The target was a lipocalin-like domain-containing protein from an unclassified Dyadobacter.

Target sequence: MKTKLWVLIFITSFACRKKTPNPEKIDIAGRYNGTISGSFYPSDFPASKQESFTEPASFEISIENADGAITGFDSVAAKLTVDKSSPSDFSVIDIRDGSDLRVNATGRCKDDTLEMTGSYHFLDRSQRTFRFIGVRMR

Starting minibinder sequence: DDDDDEFSFFIWNEDEGTYLSIYDKNMKLLGFNEDIGPDVKTSEDAIKYIIENYPEVDEDSIKLIAEDDDGKFFAFKIKRRRR

Predicted complex (target, then binder):
Amino acid sequence: MKTKLWVLIFITSFACRKKTPNPEKIDIAGRYNGTISGSFYPSDFPASKQESFTEPASFEISIENADGAITGFDSVAAKLTVDKSSPSDFSVIDIRDGSDLRVNATGRCKDDTLEMTGSYHFLDRSQRTFRFIGVRMR
Amino acid sequence: DDDDDEFSFFIWNEDEGTYLSIYDKNMKLLGFNEDIGPDVKTSEDAIKYIIENYPEVDEDSIKLIAEDDDGKFFAFKIKRRRR
């Protein structure tokens, strides 16, 4: 009874070996237009109140030679890393030489919609939290 | 589900100190720029600080999301209640 399973396992193993020529590639690159909203926290918060904001925003994601970058936080690109186990998900962390700005964020692209949440950290210890929702331009 | 909500903390090192901020899954600020001291330098130091000072954090859930020279961004979950 159990000896028949060996033949089936061998056949399926051979077929599976031939069927993996195309690794899945999730392409999140593109320009996304949408809305960014959140709060600014001054360096002496909570002594000074937070200030809310909502405004239009645009971000551009580029992927080149396994390296990711995102623009839209400032005039220069921030480092973007795609999650290996969930390639539609990404993280951003960047410290710019000559800038008080430090960015940390996570996001996800589903179809053409980008959702990203994170914070900007400044050397004076103020910070800005944000949420962005945008759609990729075709 | 509420019990599976993922929180985050961000730690950054400066010459004179190390600072911790804590966020819920929607980036609502739960802890603002706690000065955790200049001796907290490595990821291991940071995790130890969190476990000792935030006992509600499930230590097995702590996961490094991203890291740069002076900044570390972690995800974590809250322990399930035992009441």

All structures and outcomes described here were computed, and none was confirmed by experiment.

With Leu29 to Ile, the binder was predicted to grip the target far better. Leucine in this binder loop had packed against target Tyr41 and Phe45, whereas isoleucine kept Tyr41 and traded Phe45 for Thr129. Nearby, binder Met27 gained target Ser119, and binder Asp68 no longer sat close to the like charge of target Asp94. Branching nearer the backbone may have fitted the loop more snugly to the target's strands. This variant became the running best.

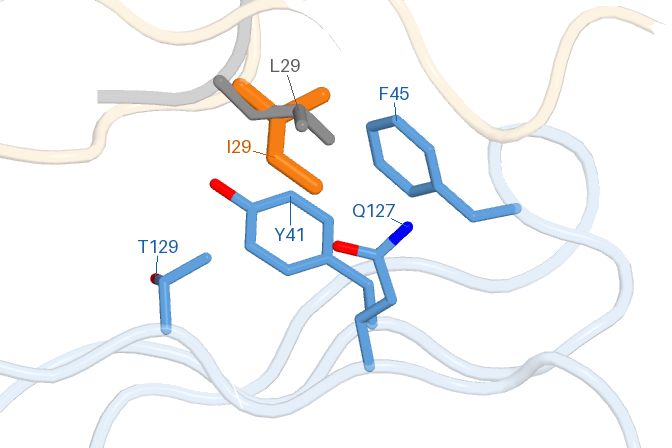
Leu29 to Ile, with the old side chain in gray, the new one in orange and target Tyr41, Phe45, Gln127 and Thr129 in blue. Each close-up shows one of several predicted models, with close polar atoms joined by dashes; the text counts only contacts that most of the models share.

The bottom line on Ile29 to Leu together with Phe73 to Leu was far poorer predicted binding. Binder Ile29 had touched target Tyr41 and Thr129, and Phe73, in the binder's fourth strand, had lain against target Asn104 and Ala105. The variant could not be placed reliably, so its contacts were unknown. Because it also undid the earlier gain at position 29, the loss could not be assigned to the missing aromatic ring alone.

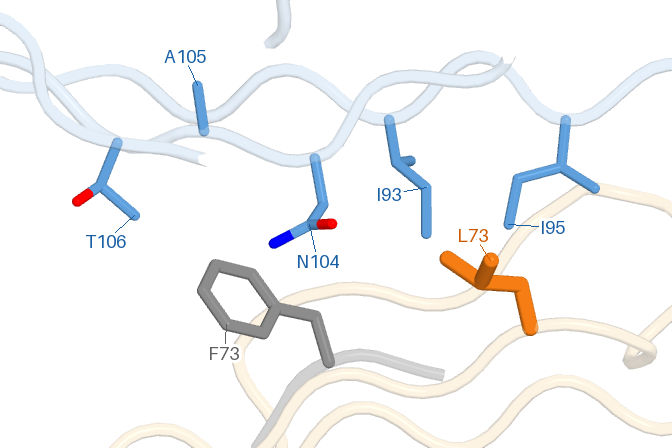
Phe73 to Leu, overlaid on the earlier design's pose, with target Ile93, Ile95, Asn104, Ala105 and Thr106.

Taken on its own, Phe32 to Asn appeared to strongly disfavor binding in the prediction. From a binder loop, the phenyl ring had reached target Tyr41, Ser43, Phe45 and Gln127, and with asparagine no dependable arrangement of the complex emerged. A small polar amide probably could not replace a ring against this partly aromatic patch.

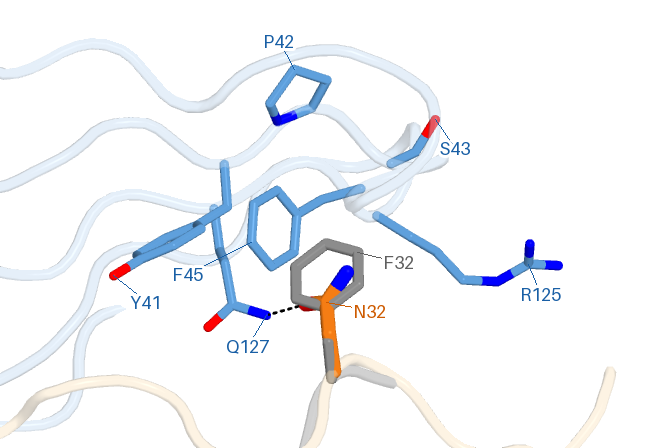
Phe32 to Asn, with target Tyr41, Ser43, Phe45 and Gln127.

With Trp12 to Phe and Met27 to Gly, the binder's modelled grip was far worse. In the binder's first strand, the smaller ring at position 12 kept target His121 but lost Arg102. Glycine in the loop at position 27 preserved a backbone hydrogen bond to target Thr129 but gave up methionine's packing against Thr117, Gly118 and Ser119. The binder shifted, its Ile29 exchanging contact with target Thr129 for a backbone hydrogen bond to Tyr41. Both substitutions removed nonpolar surface, and either could have been responsible.

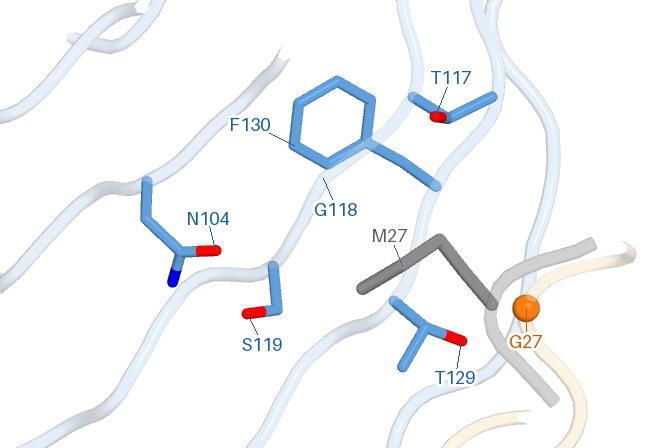
Met27 to Gly, with target Thr117, Gly118, Ser119 and Thr129.

The result of Phe32 to Val was much poorer predicted binding. As with asparagine, no trustworthy placement was found. Valine is hydrophobic but short, which suggested that covering target Tyr41 and Phe45 took the reach or flat face of a ring as well as nonpolar character.

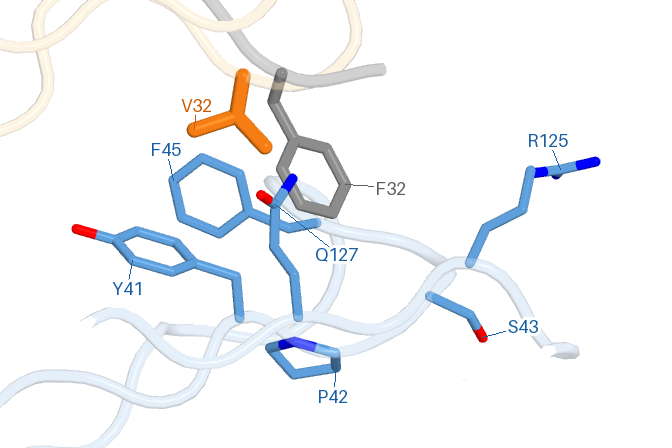
Phe32 to Val, with target Tyr41, Ser43, Phe45 and Gln127.

By itself, Ser21 to Ala was computed to disfavor binding heavily. Serine in the binder's second strand had hydrogen-bonded to target Gln127, which alanine only grazed. The binder also moved, and its Met27 lost target Ser119. Since only a hydroxyl was removed, that hydrogen bond probably helped hold the binder in register.

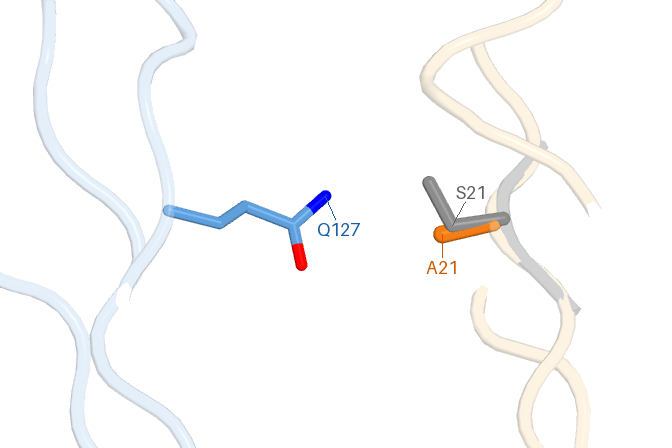
Ser21 to Ala beside target Gln127, with the old binder overlaid on the new pose.

With Phe32 to Trp, the binder was expected to hold the target far less well. The indole kept target Tyr41, Phe45 and Gln127, lost Ser43 and added Arg125 and Ser126, while binder Met27 traded target Ser119 for Thr129. Touching more of the target did not help. Alongside the asparagine and valine results, this suggested a site closely matched to phenylalanine's size and shape.

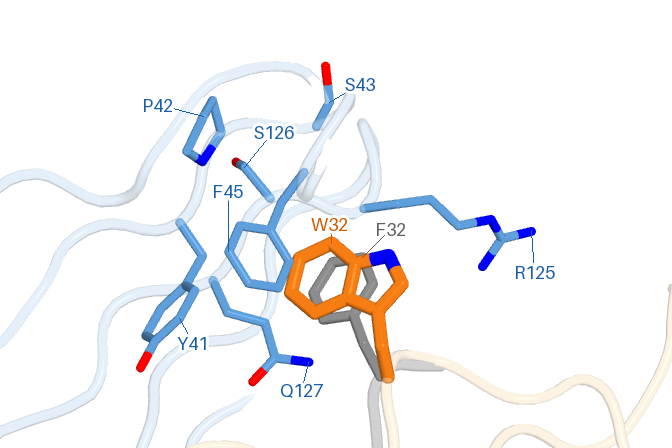
Phe32 to Trp, with the old binder overlaid on the new pose, among target Tyr41, Ser43, Phe45, Arg125, Ser126 and Gln127.

The bottom line on Asp2 to Ser plus Asp4 to Lys was improved predicted binding. Neither position in the binder's N-terminal loop had a lasting target contact before or after, although binder Met27 gained packing against target Thr129 and binder Asp68 against target Ile93. Making this acidic tail less negative may have helped indirectly, but the contacts did not establish how, or which substitution mattered. Both joined Ile29 in the running best.

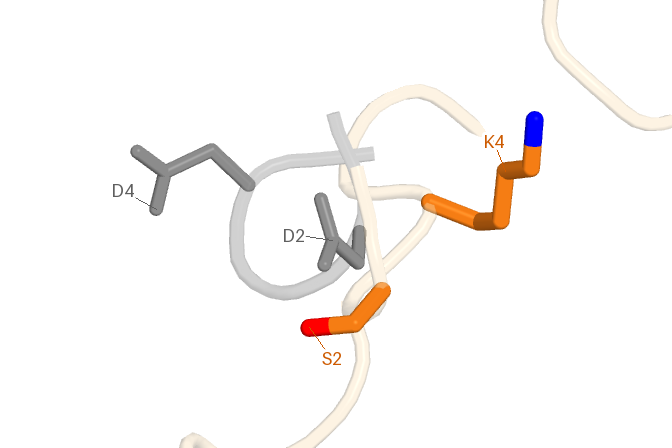
Asp2 to Ser and Asp4 to Lys, with no target residue near enough to be drawn.

Taken alone, Phe10 to Tyr appeared to weaken modelled binding greatly. Phenylalanine in the binder's first strand had packed against target Ile95, Asn104 and His121, and tyrosine lost Ile95. Binder Asp68 also lost its packing against target Ile93 and its hydrogen bond to the Ile95 backbone, and binder Phe73 left target Thr106. A new salt bridge from binder Asp70 to target Arg102 did not compensate. The added hydroxyl may have been hard to accommodate beside the target's nonpolar Ile95.

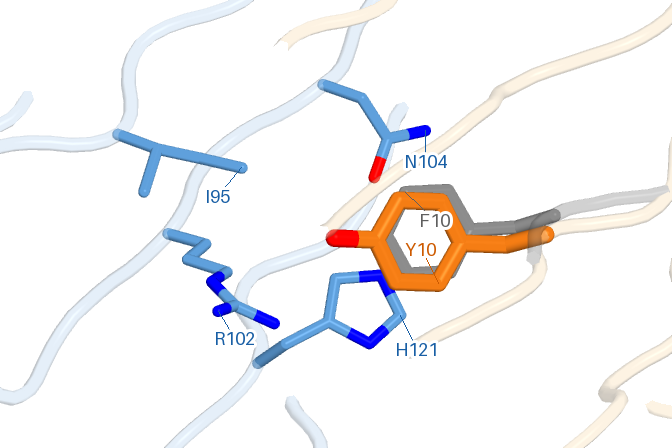
Phe10 to Tyr, with target Ile95, Arg102, Asn104 and His121.

With Ile65 to Leu, the predicted grip was worse. Both side chains packed against target Thr106 from the binder's third strand, so the contacts did not explain the difference. One possibility was that isoleucine, being beta-branched, suited the strand better.

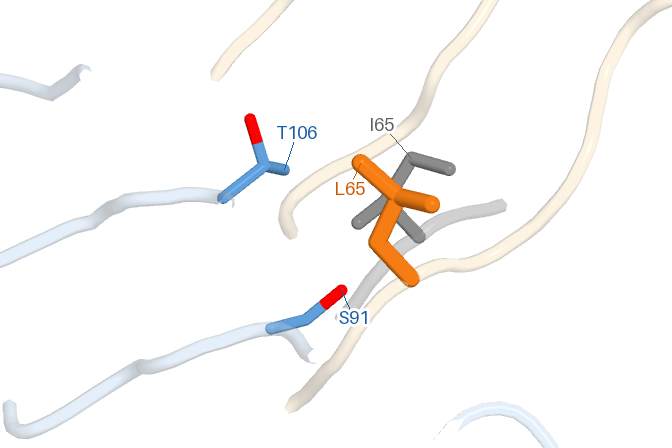
Ile65 to Leu, with target Ser91 and Thr106.

For Phe10 to Tyr combined with Ala66 to Gly, the outcome was far poorer computed binding. Tyrosine again lost target Ile95, and glycine in the binder's third strand only brushed target Ser91 and Ile93, where alanine had rested against Ile93. Binder Tyr23 gained a hydrogen bond to target His121. The tyrosine had already been costly alone, so the price of removing the alanine methyl remained uncertain.

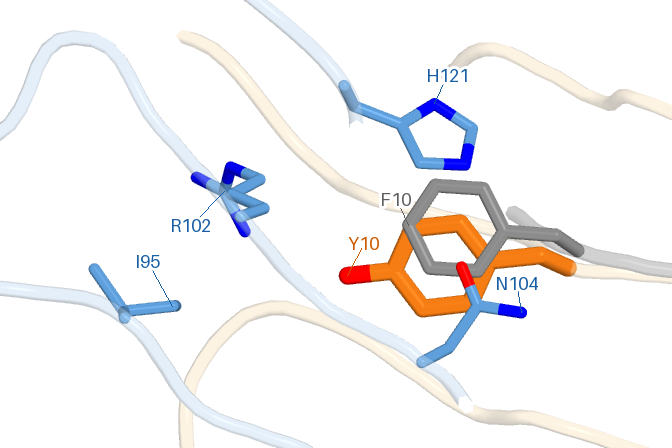
Phe10 to Tyr in the paired variant, with target Ile95, Arg102, Asn104 and His121.

On its own, Asp3 to Ile was predicted to disfavor binding strongly. Aspartate in the binder's tail had made no consistent target contact, isoleucine only skimmed target Arg108, and binder Met27 lost target Thr129. These small changes did not explain so large a drop, but removing acidic residues from the tail was evidently not always helpful.

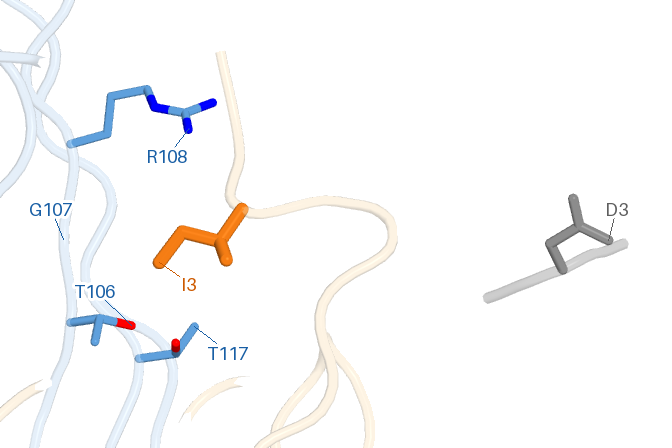
Asp3 to Ile, with the old binder overlaid on the new pose, near target Thr106, Gly107, Arg108 and Thr117.

With Phe10 to Tyr and Asp70 to Tyr, the binder gripped far worse in the prediction. Binder Asp70 had sat in a loop at the fringe of target Ile95, Arg96 and Asp97, and its replacement packed against target Arg102 and made a backbone hydrogen bond to it. Position 10 once more lost target Ile95, binder Asp68 lost its bond to that residue's backbone, and binder Phe73 lost target Thr106. The same losses had accompanied Phe10 to Tyr alone, and the second tyrosine did not rescue them.

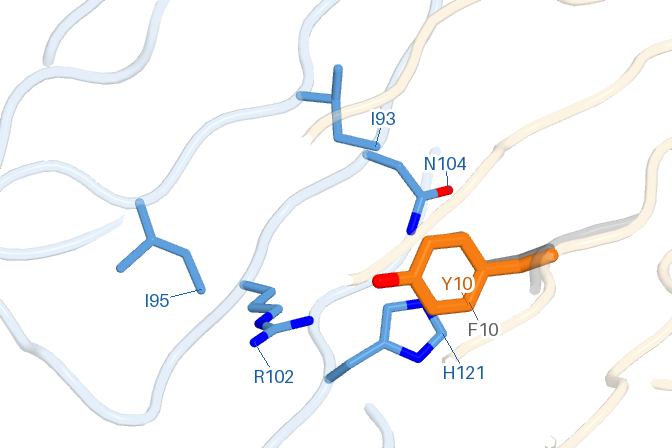
Phe10 to Tyr, with target Ile93, Ile95, Arg102, Asn104 and His121.

The bottom line on Asp68 to Glu was much poorer modelled binding. From its binder loop, aspartate had packed against target Ile93, Ile95 and Arg96 and hydrogen-bonded to the backbone of the latter two, despite lying near the like charge of target Asp94. Glutamate kept only the Ile93 contact. With the charge unchanged, the extra methylene probably carried the carboxylate out of position for those bonds.

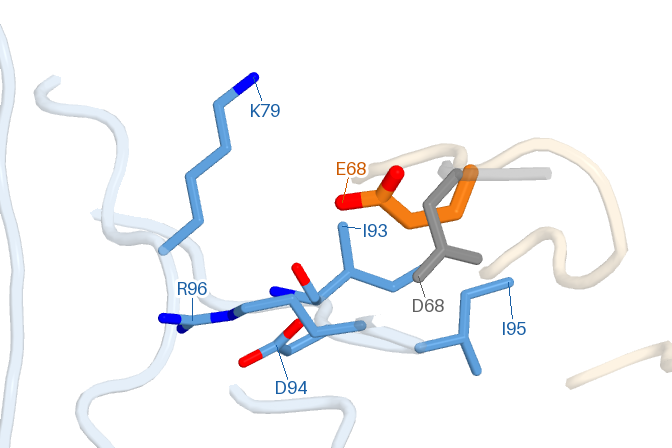
Asp68 to Glu, with target Ile93, Asp94, Ile95 and Arg96.

Taken together, Ala66 to Gly and Asp70 to Tyr appeared to reduce predicted binding sharply. Glycine again retained only a faint contact with target Ile93, while the tyrosine this time settled against target Ile95. Lost packing or a more flexible strand could have been responsible, as could the bulkier loop residue, since neither substitution was tried alone.

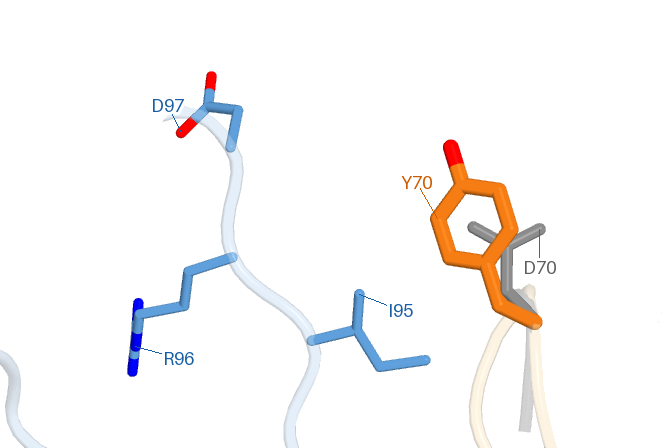
Asp70 to Tyr, with target Ile95, Arg96 and Asp97.

With Trp12 to Met, the binder was predicted to grip the target about the same. Methionine preserved tryptophan's packing against target Ile95 and His121 and also reached Arg102. A long, flexible nonpolar side chain could apparently stand in for the indole here. The running best kept Trp12.

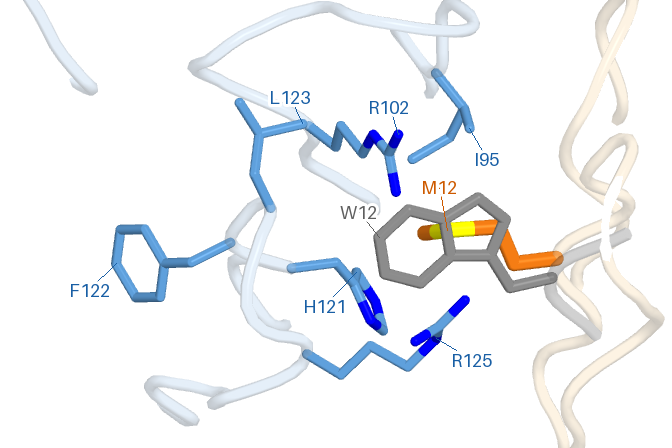
Trp12 to Met, with target Ile95, Arg102 and His121.

The result of Ile65 to Ala was far poorer predicted binding. Alanine lost target Thr106 and made only glancing contact with Ile93. Binder Phe73 also lost target Thr106, and binder Asp68 lost its packing against target Ile93 and its bond to the Ile95 backbone. Given the milder loss with leucine, bulk at position 65 seemed to support the neighboring contacts, with isoleucine's shape preferred.

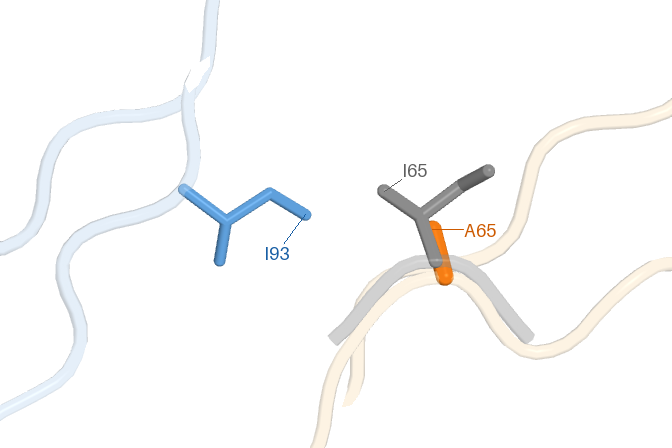
Ile65 to Ala beside target Ile93, with the old binder overlaid on the new pose.

The best design overall carried Asp2 to Ser, Asp4 to Lys and Leu29 to Ile. Its interface was modelled with confidence, and it was predicted to bind far better than the starting design.

Final sequence: DSDKDEFSFFIWNEDEGTYLSIYDKNMKILGFNEDIGPDVKTSEDAIKYIIENYPEVDEDSIKLIAEDDDGKFFAFKIKRRRR

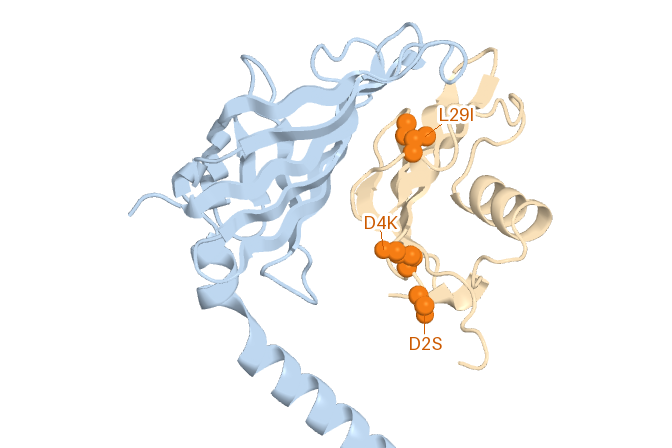
The whole final complex, with the target in pale blue, the binder in pale orange and the side chains that differ from the start as orange spheres.

Against this target, the predictions favored closely fitted nonpolar side chains on the binder: isoleucine at 29 against target Tyr41 and Thr129, phenylalanine at 32 against target Tyr41 and Phe45, phenylalanine at 10 against target Ile95, Asn104 and His121, and isoleucine at 65 against target Thr106. Binder position 12 accepted tryptophan or methionine. Binder Met27, Ala66 and Phe73 supplied further packing, though they were changed only in paired variants.

The favored polar contacts came from short side chains, with binder Ser21 bonding to target Gln127 and binder Asp68 to the backbone of target Ile95 and Arg96. Binder Tyr23 and Asn33 also bonded to target Gln127 but were never varied. In the binder's tail, the predictions preferred Ser2 and Lys4 as a pair. They argued against isoleucine at 3, an added hydroxyl at 10, a missing one at 21, a smaller or larger side chain at 32, leucine or alanine at 65, and a longer acid at 68.